The binder covers a loop and the adjoining helix on a Nudix hydrolase domain-containing protein from Candidatus Woesearchaeota. The patch is rich in charged side chains, with a valine and a proline in the loop and a tryptophan and a histidine on the helix. The binder is a 112-residue nanobody. All structures and binding changes here are computed, and none is measured in the lab.

Target: MRRSVAVIIHDKGKVLFVRRSKFRKSLPGVWSLPAETIVEKEPISDAAERCAWHELGLKIKMGDLVDELQKDNGERLFFVTASIVEGEPRINTDEIEKICWAAPRDFLNDFKDKDNDLGDGLLHLKERLINIIPKN

Starting nanobody: EVQLVESGGGLVQAGGSLRLSCVASGISIDDHFIAWYRQPPGNERDWVATIFDDSTRYADSVKGRFTVSRDNAKNTLYLQMNSLEPEDTATYYCWDFYAKIWGQGTLVTVSS

This is the structural model for those sequences.
């Protein structure tokens, strides 16, 4: 079964959203969370850290596993929180064309009635994303 | 051409040690996530250890016995295996997550 991780990178109440490059094979130009395929039985934390490094040049530390989505195509998507350990986002333009730091409520309001512009993970989380960010 | 070549496998008695090598050519592995996997006879491939920069992680079954390391000047990944058990018998592979390639594998047989 194919497994993937979506990474909720947060800082000071904001989440890092990414717009997928037009060169991606699936959902080009769609806003999403950074995501990566889990290779066989590797730990989810390794896939999350690799995702952030490859797409954004960030070193992160994974926090909590906060949700799962079983997709219709058989893929299982895990959602994890993460905080930045080192670096500032530097996009890999083959993967990501744009980034946005936003409070989840503000981001969702900006995309009200624009579900076609959002990836499956964001559509799944929606309102729950507002409550996922650790309060510590 | 991009290649990963594992070596250092062989037959060893339980309690013994081996050091495996994975030499990369055609790519630099300096900033890559690289991992060791193993496939026991008749079973699926299992994750063993990952290295990225100075960070390492290990499967519970090998913690304290196996050490992964990297020599960037030689473009080589190592797996030091100590206190080997018969359950460690497998073909060991290295995997580069960015090049998305496997090596050909090296067989480790641990006899009781």
């Amino acid at each position: 079964m194919r497994r993937s991780v979506a990474v909720i990178i947060h800082d000071k109440g904001k989440v890092l959203f990414v717009r997928r490059s037009k060169f991606r094979k699936s959902l080009p130009g769609v806003w999403s969370l950074p995501a990566e395929t889990i290779v066989e039985k590797e730990p989810i934390s390794d896939a999350a850290e690799r995702c952030a490094w490859h797409e954004l040049g960030l070193k992160i530390k994974m926090g909590d596993l906060v949700d799962e989505l079983q997709k219709d195509n058989g893929e299982r998507l895990f959602f994890v929180t993460a905080s930045i350990v080192e670096g500032e986002p530097r996009i890999n333009t083959d993967e990501i064309e744009k980034i946005c730091w936003a409070a989840p409520r503000d981001f969702l309001n900006d995309f009200k009635d624009k579900d076609n512009d959002l990836g499956d993970g964001l559509l799944h989380l929606k309102e729950r994303l507002i409550n996922i960010i650790p309060k510590n | 051409e991009v290649q990963l070549v594992e070596s250092g496998g062989g037959l060893v008695q339980a309690g013994g040690s081996l050091r495996l090598s994975c030499v990369a050519s055609g790519i630099s592995i300096d900033d890559h996530f690289i991992a060791w996997y193993r496939q026991p006879p008749g079973n699926e491939r299992d994750w063993v250890a990952t290295i990225f920069d100075d960070s390492t992680r290990y499967a519970d079954s090998v913690k304290g016995r196996f050490t992964v390391s990297r020599d960037n000047a030689k473009n080589t990944l190592y797996l030091q295996m100590n206190s080997l058990e018969p359950e460690d018998t497998a073909t060991y592979y290295c995997w580069d997550f960015y090049a998305k390639i496997w090596g050909q594998g090296t067989l480790v047989t641990v006899s009781s």

Numbering is sequential along each chain, with no antibody scheme. Initially, the nanobody's framework meets the target loop, V39 to P43, while its CDRs reach the helix, from D46 to W53. Each variant is compared with the baseline, the best design so far.

The F33L+F52Y variant should bind far less tightly than the starting design. Binder F33 in CDR1 rests against target E49, R50 and W53, and binder F52 in CDR2 against target W53 and K59. The variant has no reliable placement, so its contacts are unknown and neither substitution can be singled out.

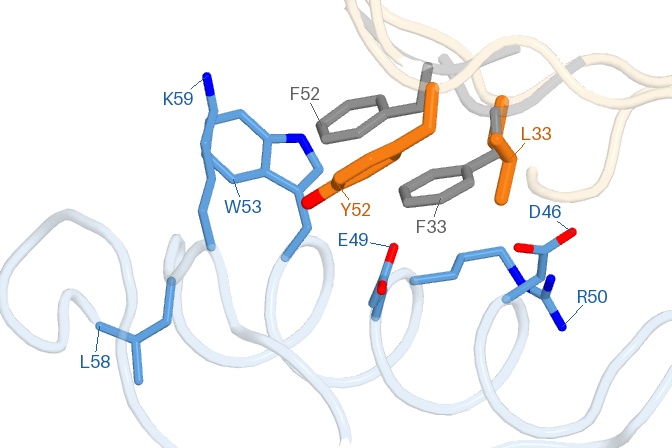
F33L+F52Y on the earlier pose near target E49, R50, W53 and K59, with old side chains gray, new ones orange and target residues blue. Each close-up shows one of several predicted models, with close polar atoms joined by dashes; some don't hold up in repeat predictions, and the text doesn't count them.

The predicted consequence of Y98F is stronger binding. In CDR3, Y98 only grazes target H54, whereas F98 packs against target R50, W53 and H54. Removing the hydroxyl probably lets the ring settle against the helix without burying a polar group. Y98F is carried forward.

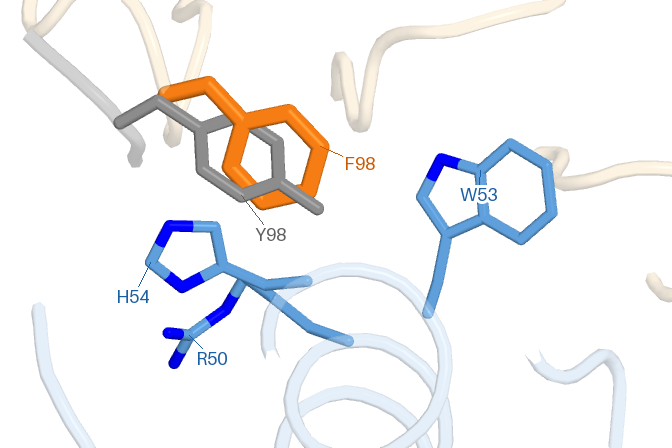
Y98F beside target R50, W53 and H54.

Within the binder, F33K+D53N+R57S sharply decreases predicted affinity. It removes the F33 ring from the helix, along with CDR2 salt bridges from D53 to target K59 and from R57 to target D46 and E49. No dependable pose remains, and lost packing or lost charge pairing could be responsible.

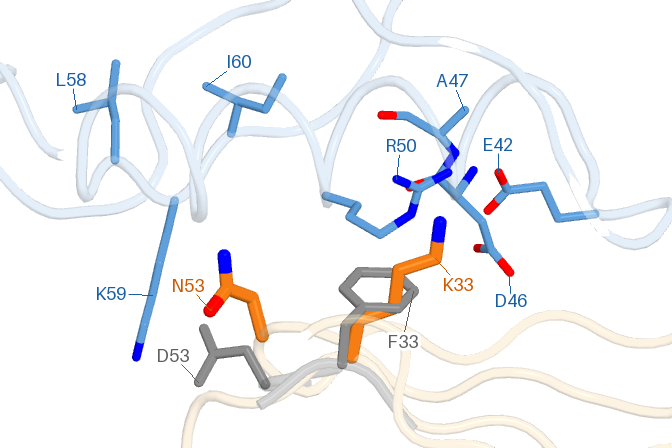
F33K and D53N on the earlier pose, near target D46, R50 and K59.

With T50K introduced, modelled affinity falls steeply. T50 in CDR2 touches and hydrogen-bonds to target D46. Lysine might seem a natural partner for that acid, yet the variant cannot be placed with confidence. The likely problem is a long side chain where only a short one fits.

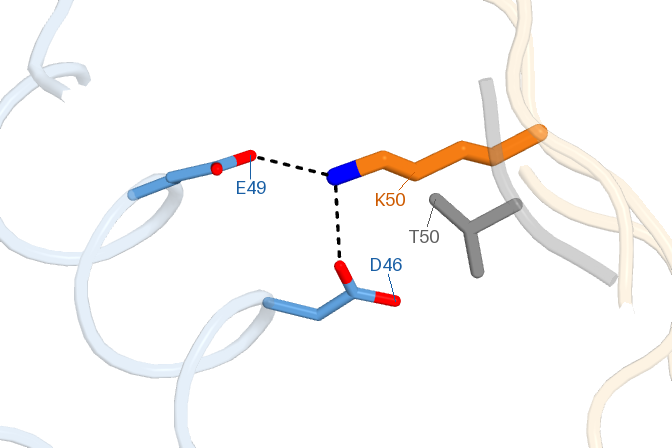
T50K beside target D46 and E49.

Next is T50M+S55Q+R57F+F97W, predicted to be a much looser binder. In the baseline, binder T50 and R57 make polar contacts with the helix acids, binder S55 brushes target E49, and F97 in CDR3 lies against target V39, E42 and R50. The new pose is uncertain, but nonpolar groups facing carboxylates plausibly contribute.

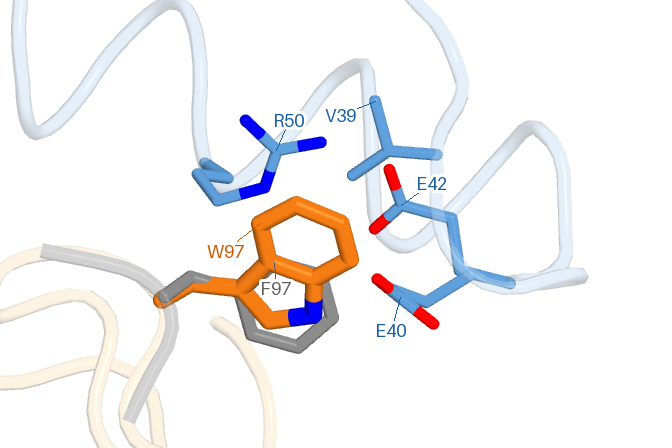
F97W on the earlier pose, near target V39, E42 and R50.

The F33Y+F52D+F97L+F98Y variant should bind much more weakly than the baseline. Four phenylalanines change at once, which together cover target residues from V39 to H54, and no convincing pose results. The set undoes Y98F and swaps the ring against target W53 for an acid, though the individual costs cannot be separated.

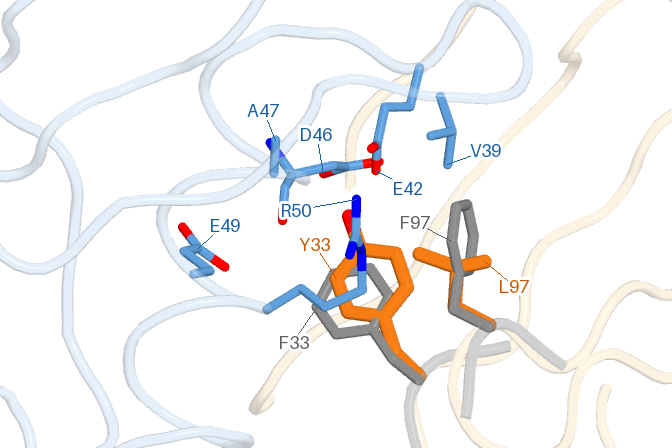
F33Y and F97L on the earlier pose, near target V39, E42, E49 and R50.

The expected consequence of I34N is preserved binding. Neither side chain at this CDR1 position keeps contact with the target. A few contacts shift elsewhere, with binder F33 trading target D46 for W53, but the baseline stays.

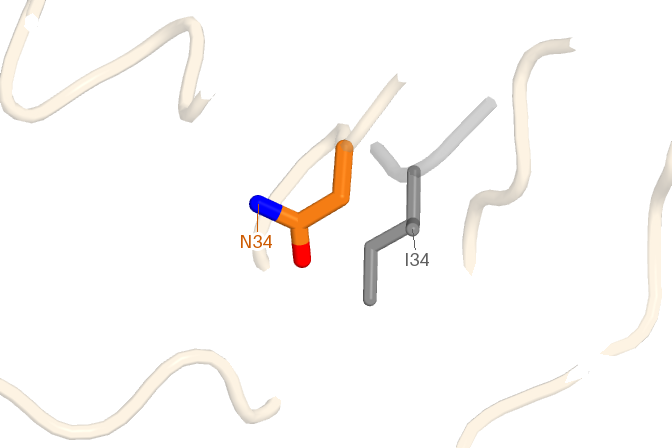
I34N, with no target residue close enough to draw.

The F97A substitution leaves predicted affinity about the same. Alanine retains contact with target R50 but gives up target V39 and E42. The contacts do not explain why losing the ring costs so little. The baseline keeps F97.

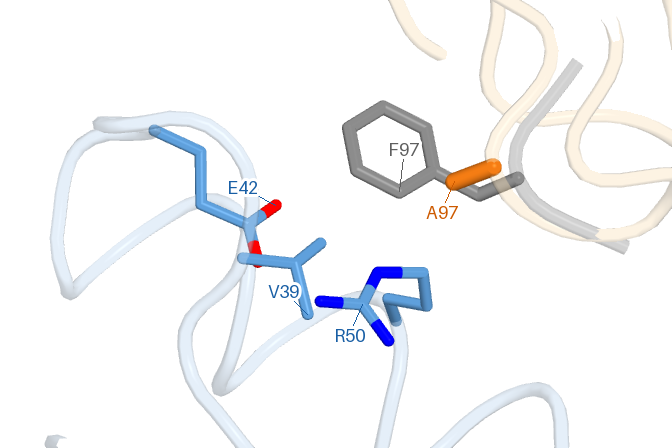
F97A beside target V39, E42 and R50.

With D30K+F33W+F97Y introduced, computed affinity rises. Binder W33 covers target E49, R50 and W53, where F33 covers D46, E49 and R50. Binder Y97 keeps the phenylalanine's packing and adds a hydrogen bond to target E42, while CDR1 position 30 makes no lasting contact either way. The broader ring or the new bond may help, but neither is isolated. All three substitutions enter the baseline.

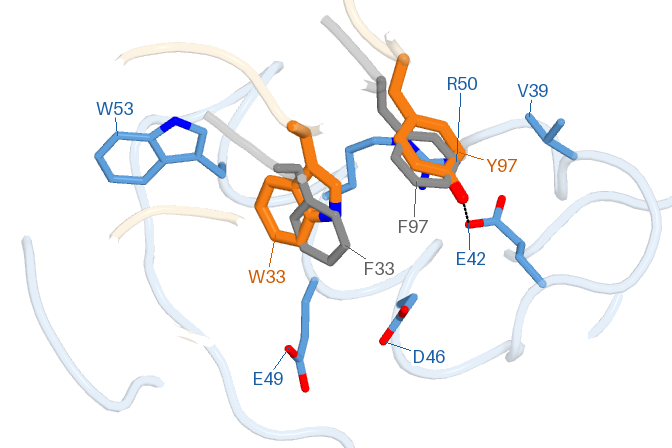
F33W and F97Y among target V39, E42, E49, R50 and W53.

Next comes I34L+Y97F, modelled as a tighter binder than the baseline. Binder position 34 still has no steady target contact, and F97 keeps its packing against target V39, E42 and R50 while losing the hydrogen bond. These contacts do not account for the gain, although they suggest that bond is dispensable. Both substitutions are kept.

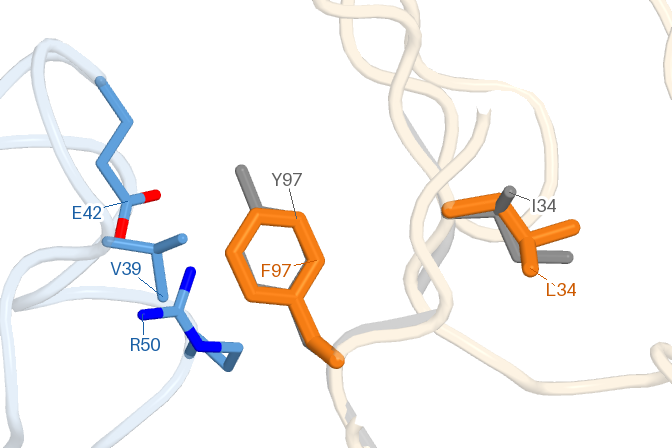
I34L+Y97F with target V39, E42 and R50.

The F52Y variant should bind about as well as the baseline. Binder F52 leans on target W53, whereas Y52 hydrogen-bonds to target E49, apparently an even trade. This casts suspicion on F33L in the first variant, although the surrounding sequence now differs. F52 stays.

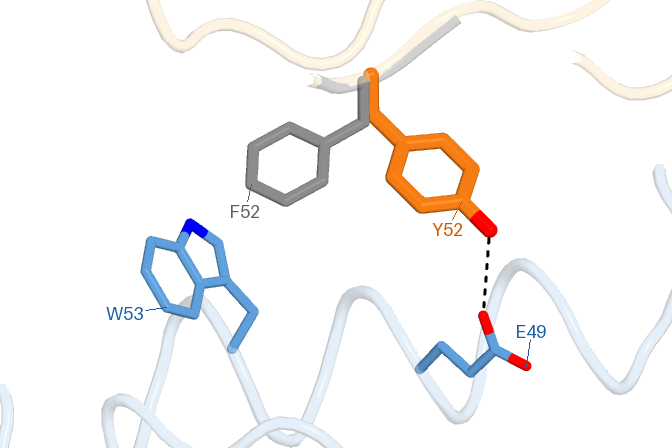
F52Y beside target E49 and W53.

The predicted consequence of T50S+R57I+W95Q+F97L is greatly weakened binding. Binder T50 is by now only just touching target D46, but binder R57 still pairs with target D46 and E49, and CDR3 residues W95 and F97 both cover target V39. Losing salt bridges and aromatic surface together may be why no reliable pose emerges.

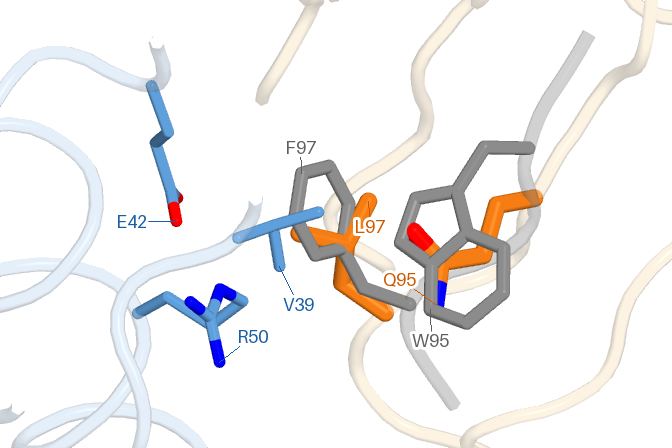
W95Q and F97L near target V39, E42 and R50.

The I29L substitution does not appreciably alter modelled affinity. It exchanges similar hydrophobic side chains in CDR1, neither in steady contact with the target, and the baseline is unchanged.

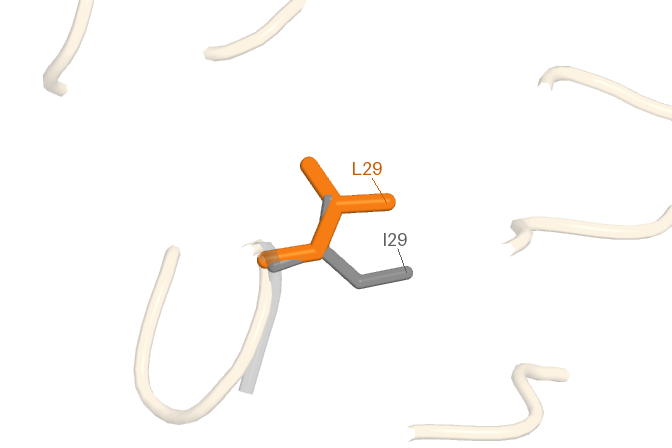
I29L, with no target residue near enough to show.

With D53Y+R57Y+F97L+F98W introduced, expected affinity drops a long way. Binder D53 hardly reaches target K59 in this baseline, so the likelier costs are the R57 salt bridges or altered CDR3 packing around target R50. Without a trustworthy pose, that remains an inference.

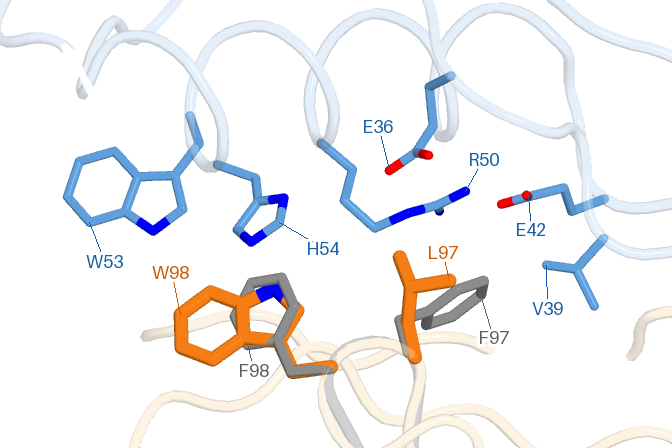
F97L and F98W on the earlier pose, near target V39, E42, R50, W53 and H54.

Then there is I29L+H32S+R57H+F97Y, predicted to bind more tightly than the baseline. Binder H57 gives up arginine's salt bridges to target D46 and E49, instead packing against target P43 and D46 and hydrogen-bonding to the latter. Binder Y97 regains its bond to target E42, and the two CDR1 positions make no steady contact. Binder T50 also recovers its hydrogen bond to target D46, and binder D53 its salt bridge to target K59. No single substitution earns the credit, but arginine is evidently replaceable. All four are carried forward.

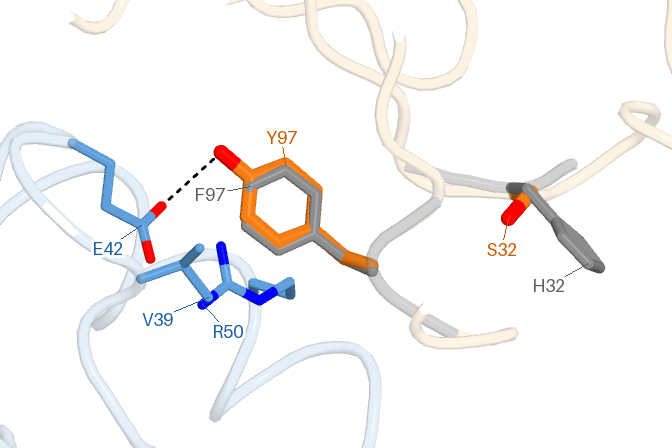
F97Y and H32S with target V39, E42 and R50.

The Y97S variant should bind far less tightly than the baseline. Serine touches only target R50, losing the packing against target V39 and E42 and the hydrogen bond. Binder W33 also loses target W53, and binder H57 loses target P43. Since alanine is tolerated here in an earlier baseline, ring loss alone is an incomplete explanation. Serine's polarity or the changed neighbours may matter.

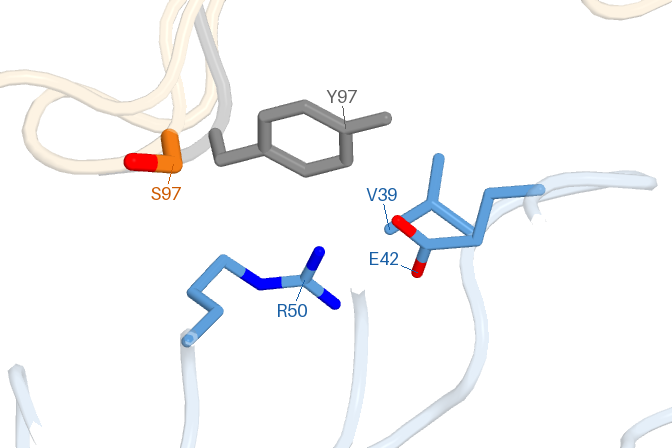
Y97S beside target V39, E42 and R50.

The best design carries I29L+D30K+H32S+F33W+I34L+R57H+F97Y+Y98F. It has a confidently modelled interface and is predicted to bind far better than the start.

Final sequence: EVQLVESGGGLVQAGGSLRLSCVASGISLKDSWLAWYRQPPGNERDWVATIFDDSTHYADSVKGRFTVSRDNAKNTLYLQMNSLEPEDTATYYCWDYFAKIWGQGTLVTVSS

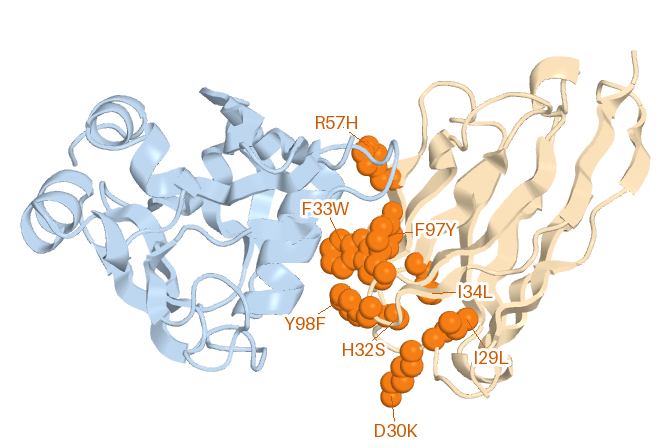
The final complex, with the target pale blue, the binder pale orange and side chains that differ from the start as orange spheres.

Against this target, the predictions favor aromatic packing over the helix residues R50, W53 and H54. The clearest case is phenylalanine over tyrosine at binder position 98, accompanied by tryptophan at 33 and phenylalanine or tyrosine at 52. Either of those last two rings also suits binder position 97, which spans target V39, E42 and R50. Target D46 is best met by hydrogen-bond donors: a compact threonine at binder position 50 and histidine or arginine at 57. Binder D53 pairs with target K59, while framework residues Y37, E44, R45, D46, W47 and W102, never varied, hold the target loop together with CDR3 residue W95.

The predictions argue against lysine at binder position 50, serine at 97, and combinations that replace several interface rings or strip the helix acids of their polar partners.